Tuning a minibinder against a Vibrionaceae ASCH domain-containing protein

This site poses a mixed chemical problem. The target's N-terminal stretch offers backbone groups that need hydrogen-bond partners, flanked by greasy side chains that need cover, while a second patch mixes aromatic rings with acidic residues. A binder has to bury the nonpolar surface without stranding the polar groups.

The target was an ASCH domain-containing protein from Vibrionaceae, possibly just one domain of it: MDILSFYWKCMASSMDAKSQAYLEQYLQTLSQQEKDAIPSVSANYYCADEHNANACAELVRIGQKTASCSMELWYSEQGEMMPQVGNLQVVTNWDGEPVCVIRITDVRTCRYADVSEEFAHAEGEGDRTMAWWRKAHTRFFKAECEELGIEWHEQRLLLLERFEVVYPQLK

The starting design was a 76-residue minibinder: GVKVRAERTGPRSFAFFIEVDINYPEEKAVRGFARVAVPFLRANGLTDEEIERVIEEAREEMRKAVERARRRRQRV

A model of the two together, with the target as the first chain:
């Protein structure tokens, strides 16, 4: 049997040219010393679907969403770099169009079960209540655990991030 | 954008080298791949059905690469 076969070598850059150009607009306002102090830069959208990614991007842009979270296992088990205070992120919509630049201001771990009402409010999503936050994030993390082939439970560690919009500057 | 290079490595064997920007829309990336790959594969005797299958494999490979590059965590 003559089997059709393919070898794939496929790579993605961590920041596309459009996002890099957008970030450069912010960087031009900084001194070289300030630029040298930035630990890392990246570009990404939030969530895993178009509607939520676009909604979250707008909430961040207007200053309503000032926090986000992810499962800690991505850093401890999957090899991703731990986020650091001072990191910059170009926040994009689902289509990859930049909407703002944020700076990480706080990083800490917390069990899902122990997430506070204050943090849920800072995430700024839905009606900003703990009840809404629990429903949405349980659904999100259950789906993520299913894709990873692991069990979801409320004792899983999360990485909690706080941030502020640094570009464009509002006034 | 997307950059694509294709090579024939045997009678029914091919290699594709792809570099895609992390936030480039998937459908645009697939079209960019097809623009290079379709004429190449036709010249090498692949059927339309086989070519369609290659395009869908490329979509999945690019999706996986973007996923890896975005740090597989989903931030909420």

Every structure here was computed and every binding outcome inferred from those models, with nothing measured.

In the starting model, the binder's second strand and adjoining loop residues, Arg12 to Ile22, paired backbone to backbone with target Ser5 to Ser13. Its second helix covered target Phe6, Trp8 and Cys10, and its C-terminal tail reached the second patch, hydrogen bonding to the backbones of target Cys47 and Cys69. A script chose each replacement and applied it to the best design so far, which I call the working design.

1. Relative to the starting design, M62Q seemed to leave predicted complex formation unaffected. Binder Met62, in the second helix, rested against target Cys10, and glutamine did the same, while binder Arg75 picked up a contact with target Ser68. Glutamine is more polar than methionine but similar in reach, which may have been enough here. Met62 stayed.

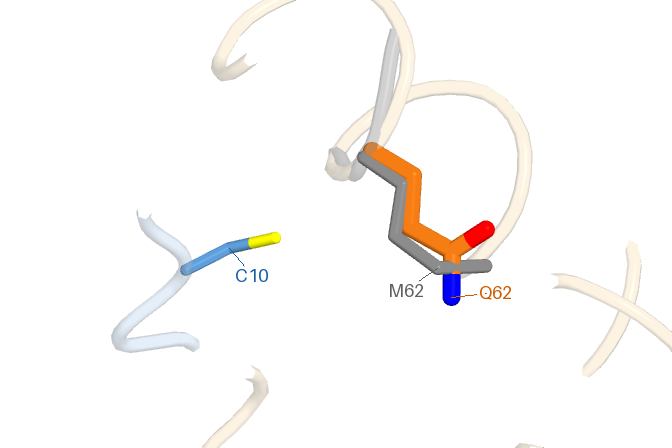
M62Q beside target Cys10, with the old side chain in gray, the new one in orange and the target's residues in blue. The close-ups each come from a single predicted structure, whose polar contacts are dashed; the description keeps to bonds found in a majority of the models.

2. R75K was predicted to make a better binder. In the tail, binder Arg75 had lain against target Tyr46 and Glu161, with a salt bridge to Glu161 and a backbone hydrogen bond to target Cys47. Lysine reproduced all of this, so the contacts did not explain the gain. Its compact charged tip may simply have fitted better than the broad guanidinium group. This mutant became the working design.

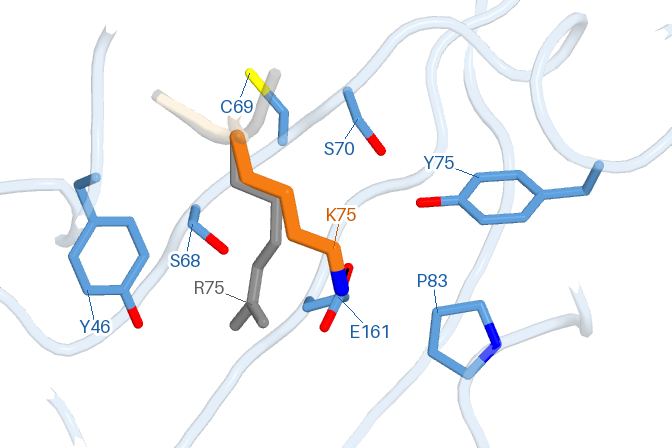
R75K among target residues including Tyr46, Ser68 and Glu161.

3. As for Q74K, it left predicted affinity about where it was. Binder Gln74, also in the tail, had hydrogen bonded to target Asn44 and touched Tyr45, Tyr46 and Cys47. Lysine exchanged these for target Ala48, Phe140 and a salt bridge with Glu147, while binder Arg73 lost contact with target Glu144. The new charge pair plausibly just paid for what was given up, and the replacement was not kept.

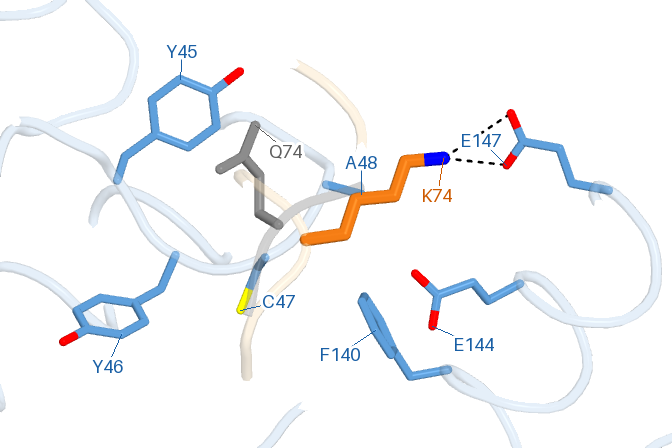
Q74K with target Tyr45 through Ala48, Phe140, Glu144 and Glu147.

4. K75F seemed to diminish affinity in the prediction. Phenylalanine kept the contact with target Tyr46 and the backbone bond to Cys47, and added Ser70, but an uncharged ring could not pair with target Glu161. Next door, binder Val76 stopped nestling against target Cys69 and Phe141. Losing the salt bridge and unsettling the end of the tail were both likely costs, and Lys75 remained.

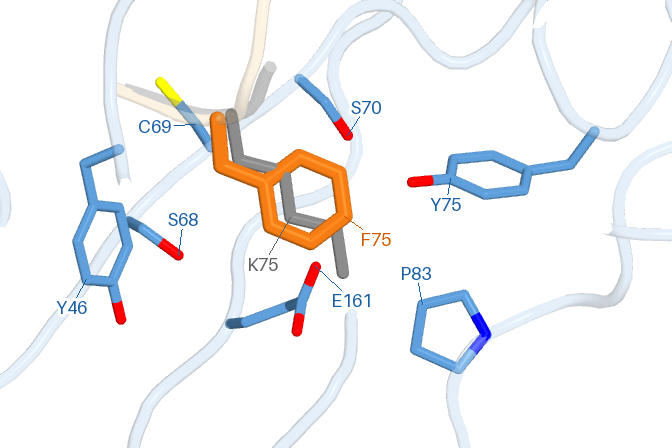
K75F shown with target Tyr46, Ser70, Glu161 and their neighbors.

5. Compared with the working design, K75Y was modelled as disfavoring complex formation. Tyrosine touched target Tyr46, Ser68 and even Glu161, and kept the backbone bond to Cys47, but made no salt bridge. Binder Arg73 also let go of target Glu144, and binder Gln74 of target Asn44 and Tyr45. Together, the two aromatic mutants suggested that this position preferred a flexible cation, though they did not separate charge from shape. Lysine stayed.

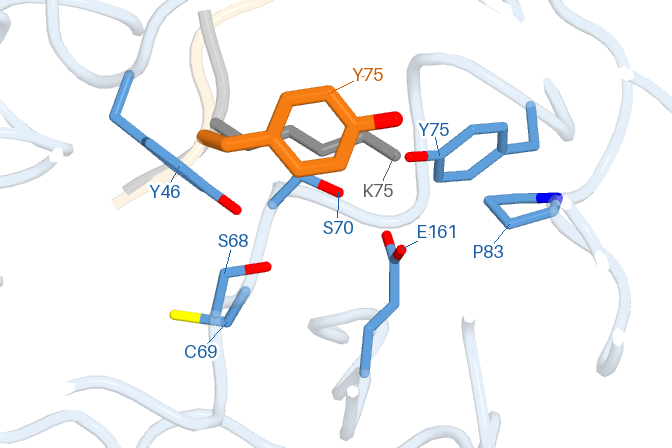
K75Y near target residues including Tyr46, Ser68 and Glu161.

6. V20W came out as probably a neutral change in predicted binding. Binder Val20, near the end of the paired strand, made backbone hydrogen bonds to target Met11 and Ser13 and touched Ala12. Tryptophan preserved these and spread onto target Cys10 and Met11, but binder Met62 lost its contact with target Cys10, among other shifts. The large ring may have mostly taken over surface that was already covered. It was not carried forward.

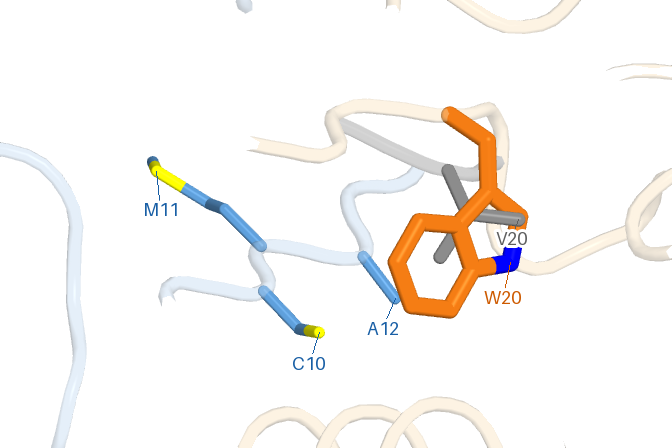
V20W alongside target Cys10, Met11 and Ala12.

7. With R12K, computed affinity stayed essentially as it was. Binder Arg12, in the loop leading into the paired strand, had touched target Asp2 and Leu4. Lysine kept the backbone bond to target Ser5 and formed a salt bridge with Asp2, but both it and binder Phe14 lost contact with target Leu4. A salt bridge at the edge of an interface competes with water, which could explain the lack of benefit. Arg12 was retained.

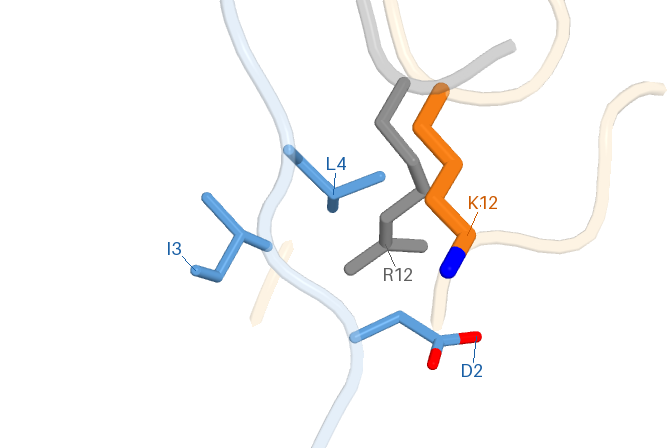
R12K next to target Asp2, Ile3 and Leu4.

8. V20M seemed to leave modelled affinity intact. Methionine made the same backbone bonds to target Met11 and Ser13 and the same contact with Ala12, so its extra length found no new partner. Far along the chain, binder Gln74 lost its hold on target Asn44 and Cys47 without an evident penalty. The working design kept valine.

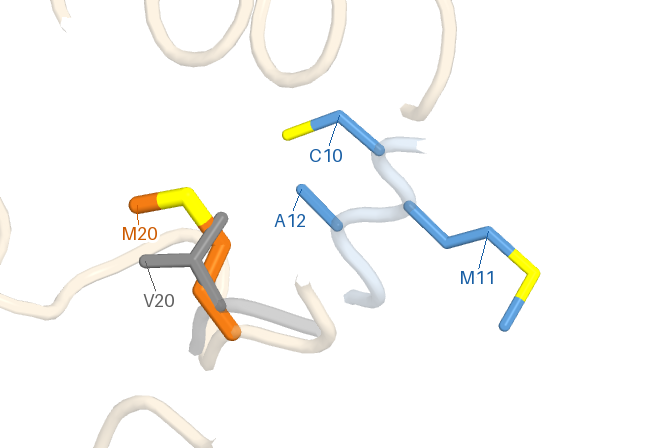
V20M with target Cys10 to Ala12, the old binder overlaid on the new pose.

9. Against the working design, V54Y appeared to make complex formation less favorable in the prediction. Binder Val54, in the second helix, had fitted against both target Phe6 and Trp8, whereas tyrosine reached only Phe6. Binder Leu41 gained a contact with target Phe6, but binder Glu50 came off target Leu4 and binder Ser13 lost its hydrogen bond to target Ser5. The ring was probably too bulky for a space already lined with aromatics, and it was dropped.

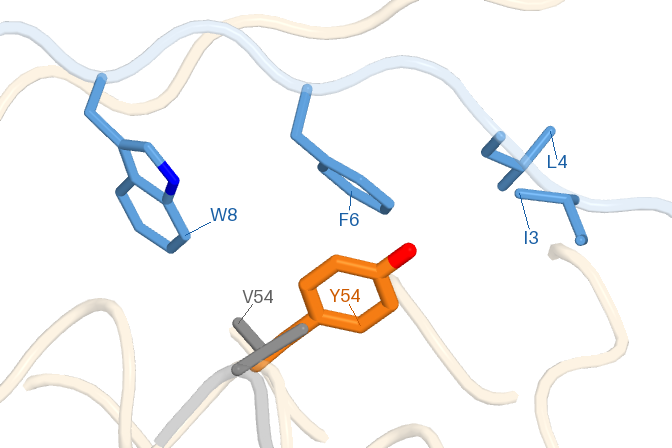
V54Y amid target Ile3, Leu4, Phe6 and Trp8.

10. A58T was probably neutral for binding, going by the prediction. Binder Ala58, one helical turn beyond Val54, sat against target Trp8. Threonine added a hydrogen bond to that residue, but binder Ile18, Phe33 and Val54 all lost contact with it. My reading is that the new polar bond was offset by a looser hydrophobic enclosure around the indole. Alanine stayed.

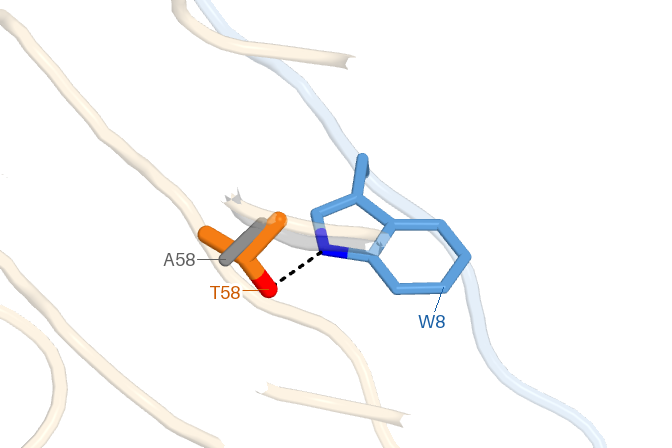
A58T at target Trp8, the old binder superimposed on the new pose.

11. For V20I, the expected affinity was about unchanged. Isoleucine held the backbone bonds to target Met11 and Ser13 but no longer touched Ala12, and binder Glu19 slipped off target Met11. Valine, tryptophan, methionine and isoleucine had now fared alike, suggesting that this strand position contributed mainly through its backbone. The working design did not change.

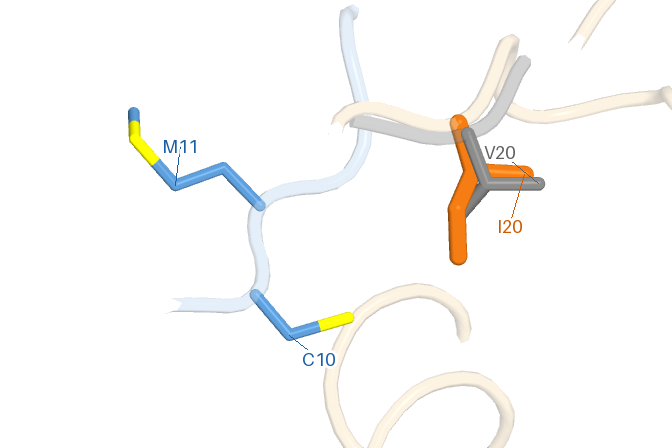
V20I beside target Cys10 and Met11, the old binder laid over the new pose.

12. R72W appeared to preserve predicted affinity without adding to it. In the working design, binder Arg72 at the base of the tail formed a salt bridge with target Glu80. Tryptophan only grazed target Asn44 and Glu80, and binder Arg73 and Gln74 shed contacts too. Apparently that salt bridge was dispensable, and the ring found little to lie against. Arg72 was left in place.

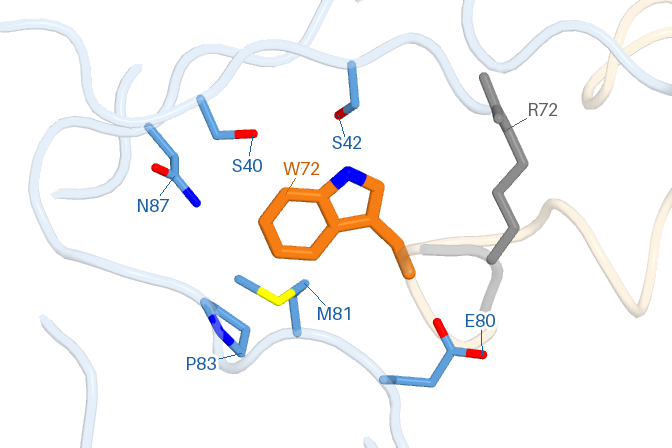
R72W with target residues including Glu80, Met81 and Pro83, the old binder overlaid on the new pose.

13. Relative to the working design, L46I had little apparent effect on computed complex formation. Binder Leu46, in the loop between the helices, touched target Leu4 and Phe6, while isoleucine reached only Leu4. Other binder residues also covered target Phe6, which may have made the loss tolerable. Leucine was kept.

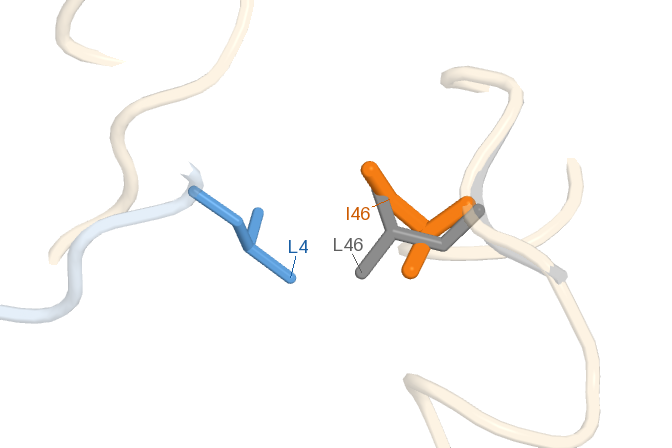
L46I next to target Leu4, the old binder superimposed on the new pose.

14. V76I probably gave a better binder, according to the prediction. Binder Val76, the C-terminal residue, had lain among target Cys47, Cys69, His137, Phe140 and Phe141. Isoleucine kept the backbone bond to target Cys69 and the contacts with the rings, though it no longer pressed against the cysteines in this model. No new partner accounted for the gain, so a snugger fit against the aromatics is only a guess. Ile76 joined Lys75 in the working design.

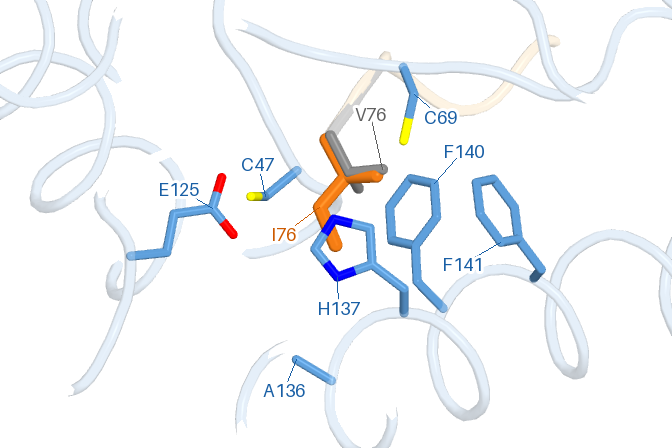
V76I among target residues including Cys47, Cys69, His137, Phe140 and Phe141.

15. As for R73M, it improved predicted affinity by a large margin. Binder Arg73 had touched target Glu144 and formed a salt bridge with Glu147. Methionine lay instead against target Trp74, Tyr75 and Glu80, a different surface within reach of the tail. A flexible thioether suits aromatic faces, and covering them was plausibly worth much more than the former charge pair. This mutant became the working design.

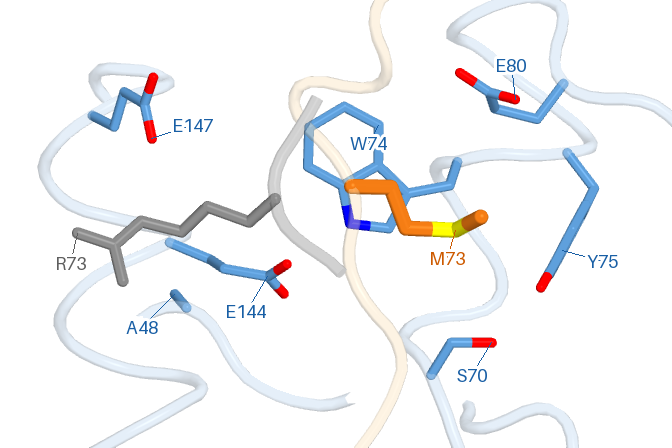
R73M with target residues including Trp74, Tyr75, Glu80, Glu144 and Glu147.

16. I76V, a return to the original residue, seemed to leave predicted affinity intact. Valine kept isoleucine's contacts with target Cys69, His137, Phe140 and Phe141, adding a contact with Cys47 and a hydrogen bond from its backbone to target Lys65. With binder Met73 present, isoleucine's earlier advantage was no longer evident, so it may have depended on the rest of the tail. Ile76 was retained.

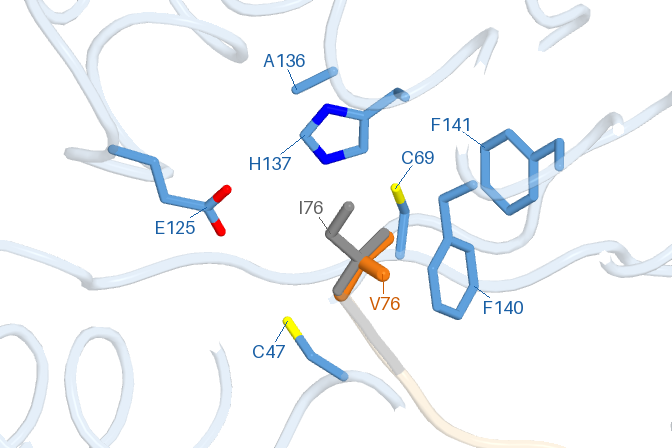
I76V among target residues including Cys47, Cys69, His137, Phe140 and Phe141.

17. Compared with the working design, V66P was predicted to disfavor complex formation strongly. Binder Val66, in the second helix, only brushed target Ala12, as did proline, and the tail even gained contacts with target Tyr45 and Cys47. The contacts therefore did not explain the drop. Proline lacks the amide hydrogen that a helix needs, so it likely strained the segment that covered the target strand and led into the tail. The replacement was discarded.

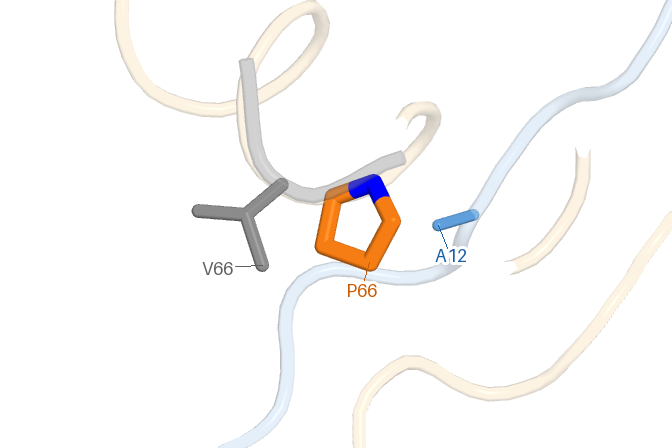
V66P beside target Ala12.

The best design overall was mutant 15, which carried R73M+K75+I76 in its tail through the replacements R73M+R75K+V76I and was predicted to bind far better than the start: GVKVRAERTGPRSFAFFIEVDINYPEEKAVRGFARVAVPFLRANGLTDEEIERVIEEAREEMRKAVERARRRMQKI

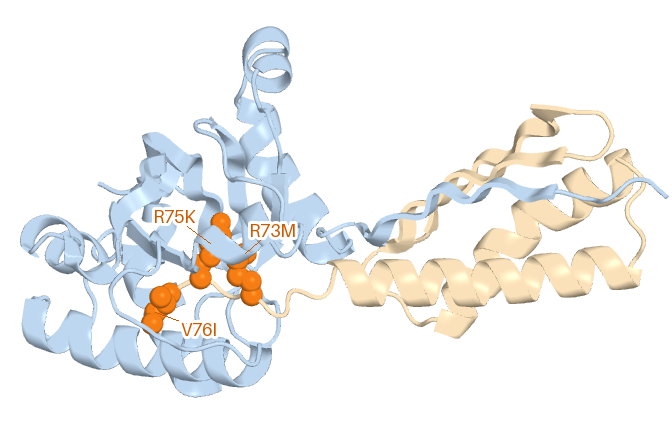
The whole final complex, with the target in pale blue, the binder in pale orange and the side chains that differ from the start as orange spheres.

For this target, the predictions favored a binder that paired a strand with target Ser5 to Ser13 and enclosed the hydrophobic side chains along it. Binder Phe14, Phe16, Ile18 and Phe33, together with the second helix, supplied that cover around target Phe6, Trp8 and Cys10. A compact side chain suited binder position 54, whereas position 20 accepted every hydrophobic residue tried.

All the predicted gains came from the binder's tail. The models favored methionine at 73 against target Trp74 and Tyr75, lysine at 75 paired with target Glu161, and a branched aliphatic residue at 76 against target His137, Phe140 and Phe141, with isoleucine and valine about equal once Met73 was present. They disfavored aromatic rings at binder position 75, tyrosine at 54 and especially proline at 66 in the second helix. New salt bridges or hydrogen bonds that came at the expense of existing packing brought no predicted benefit.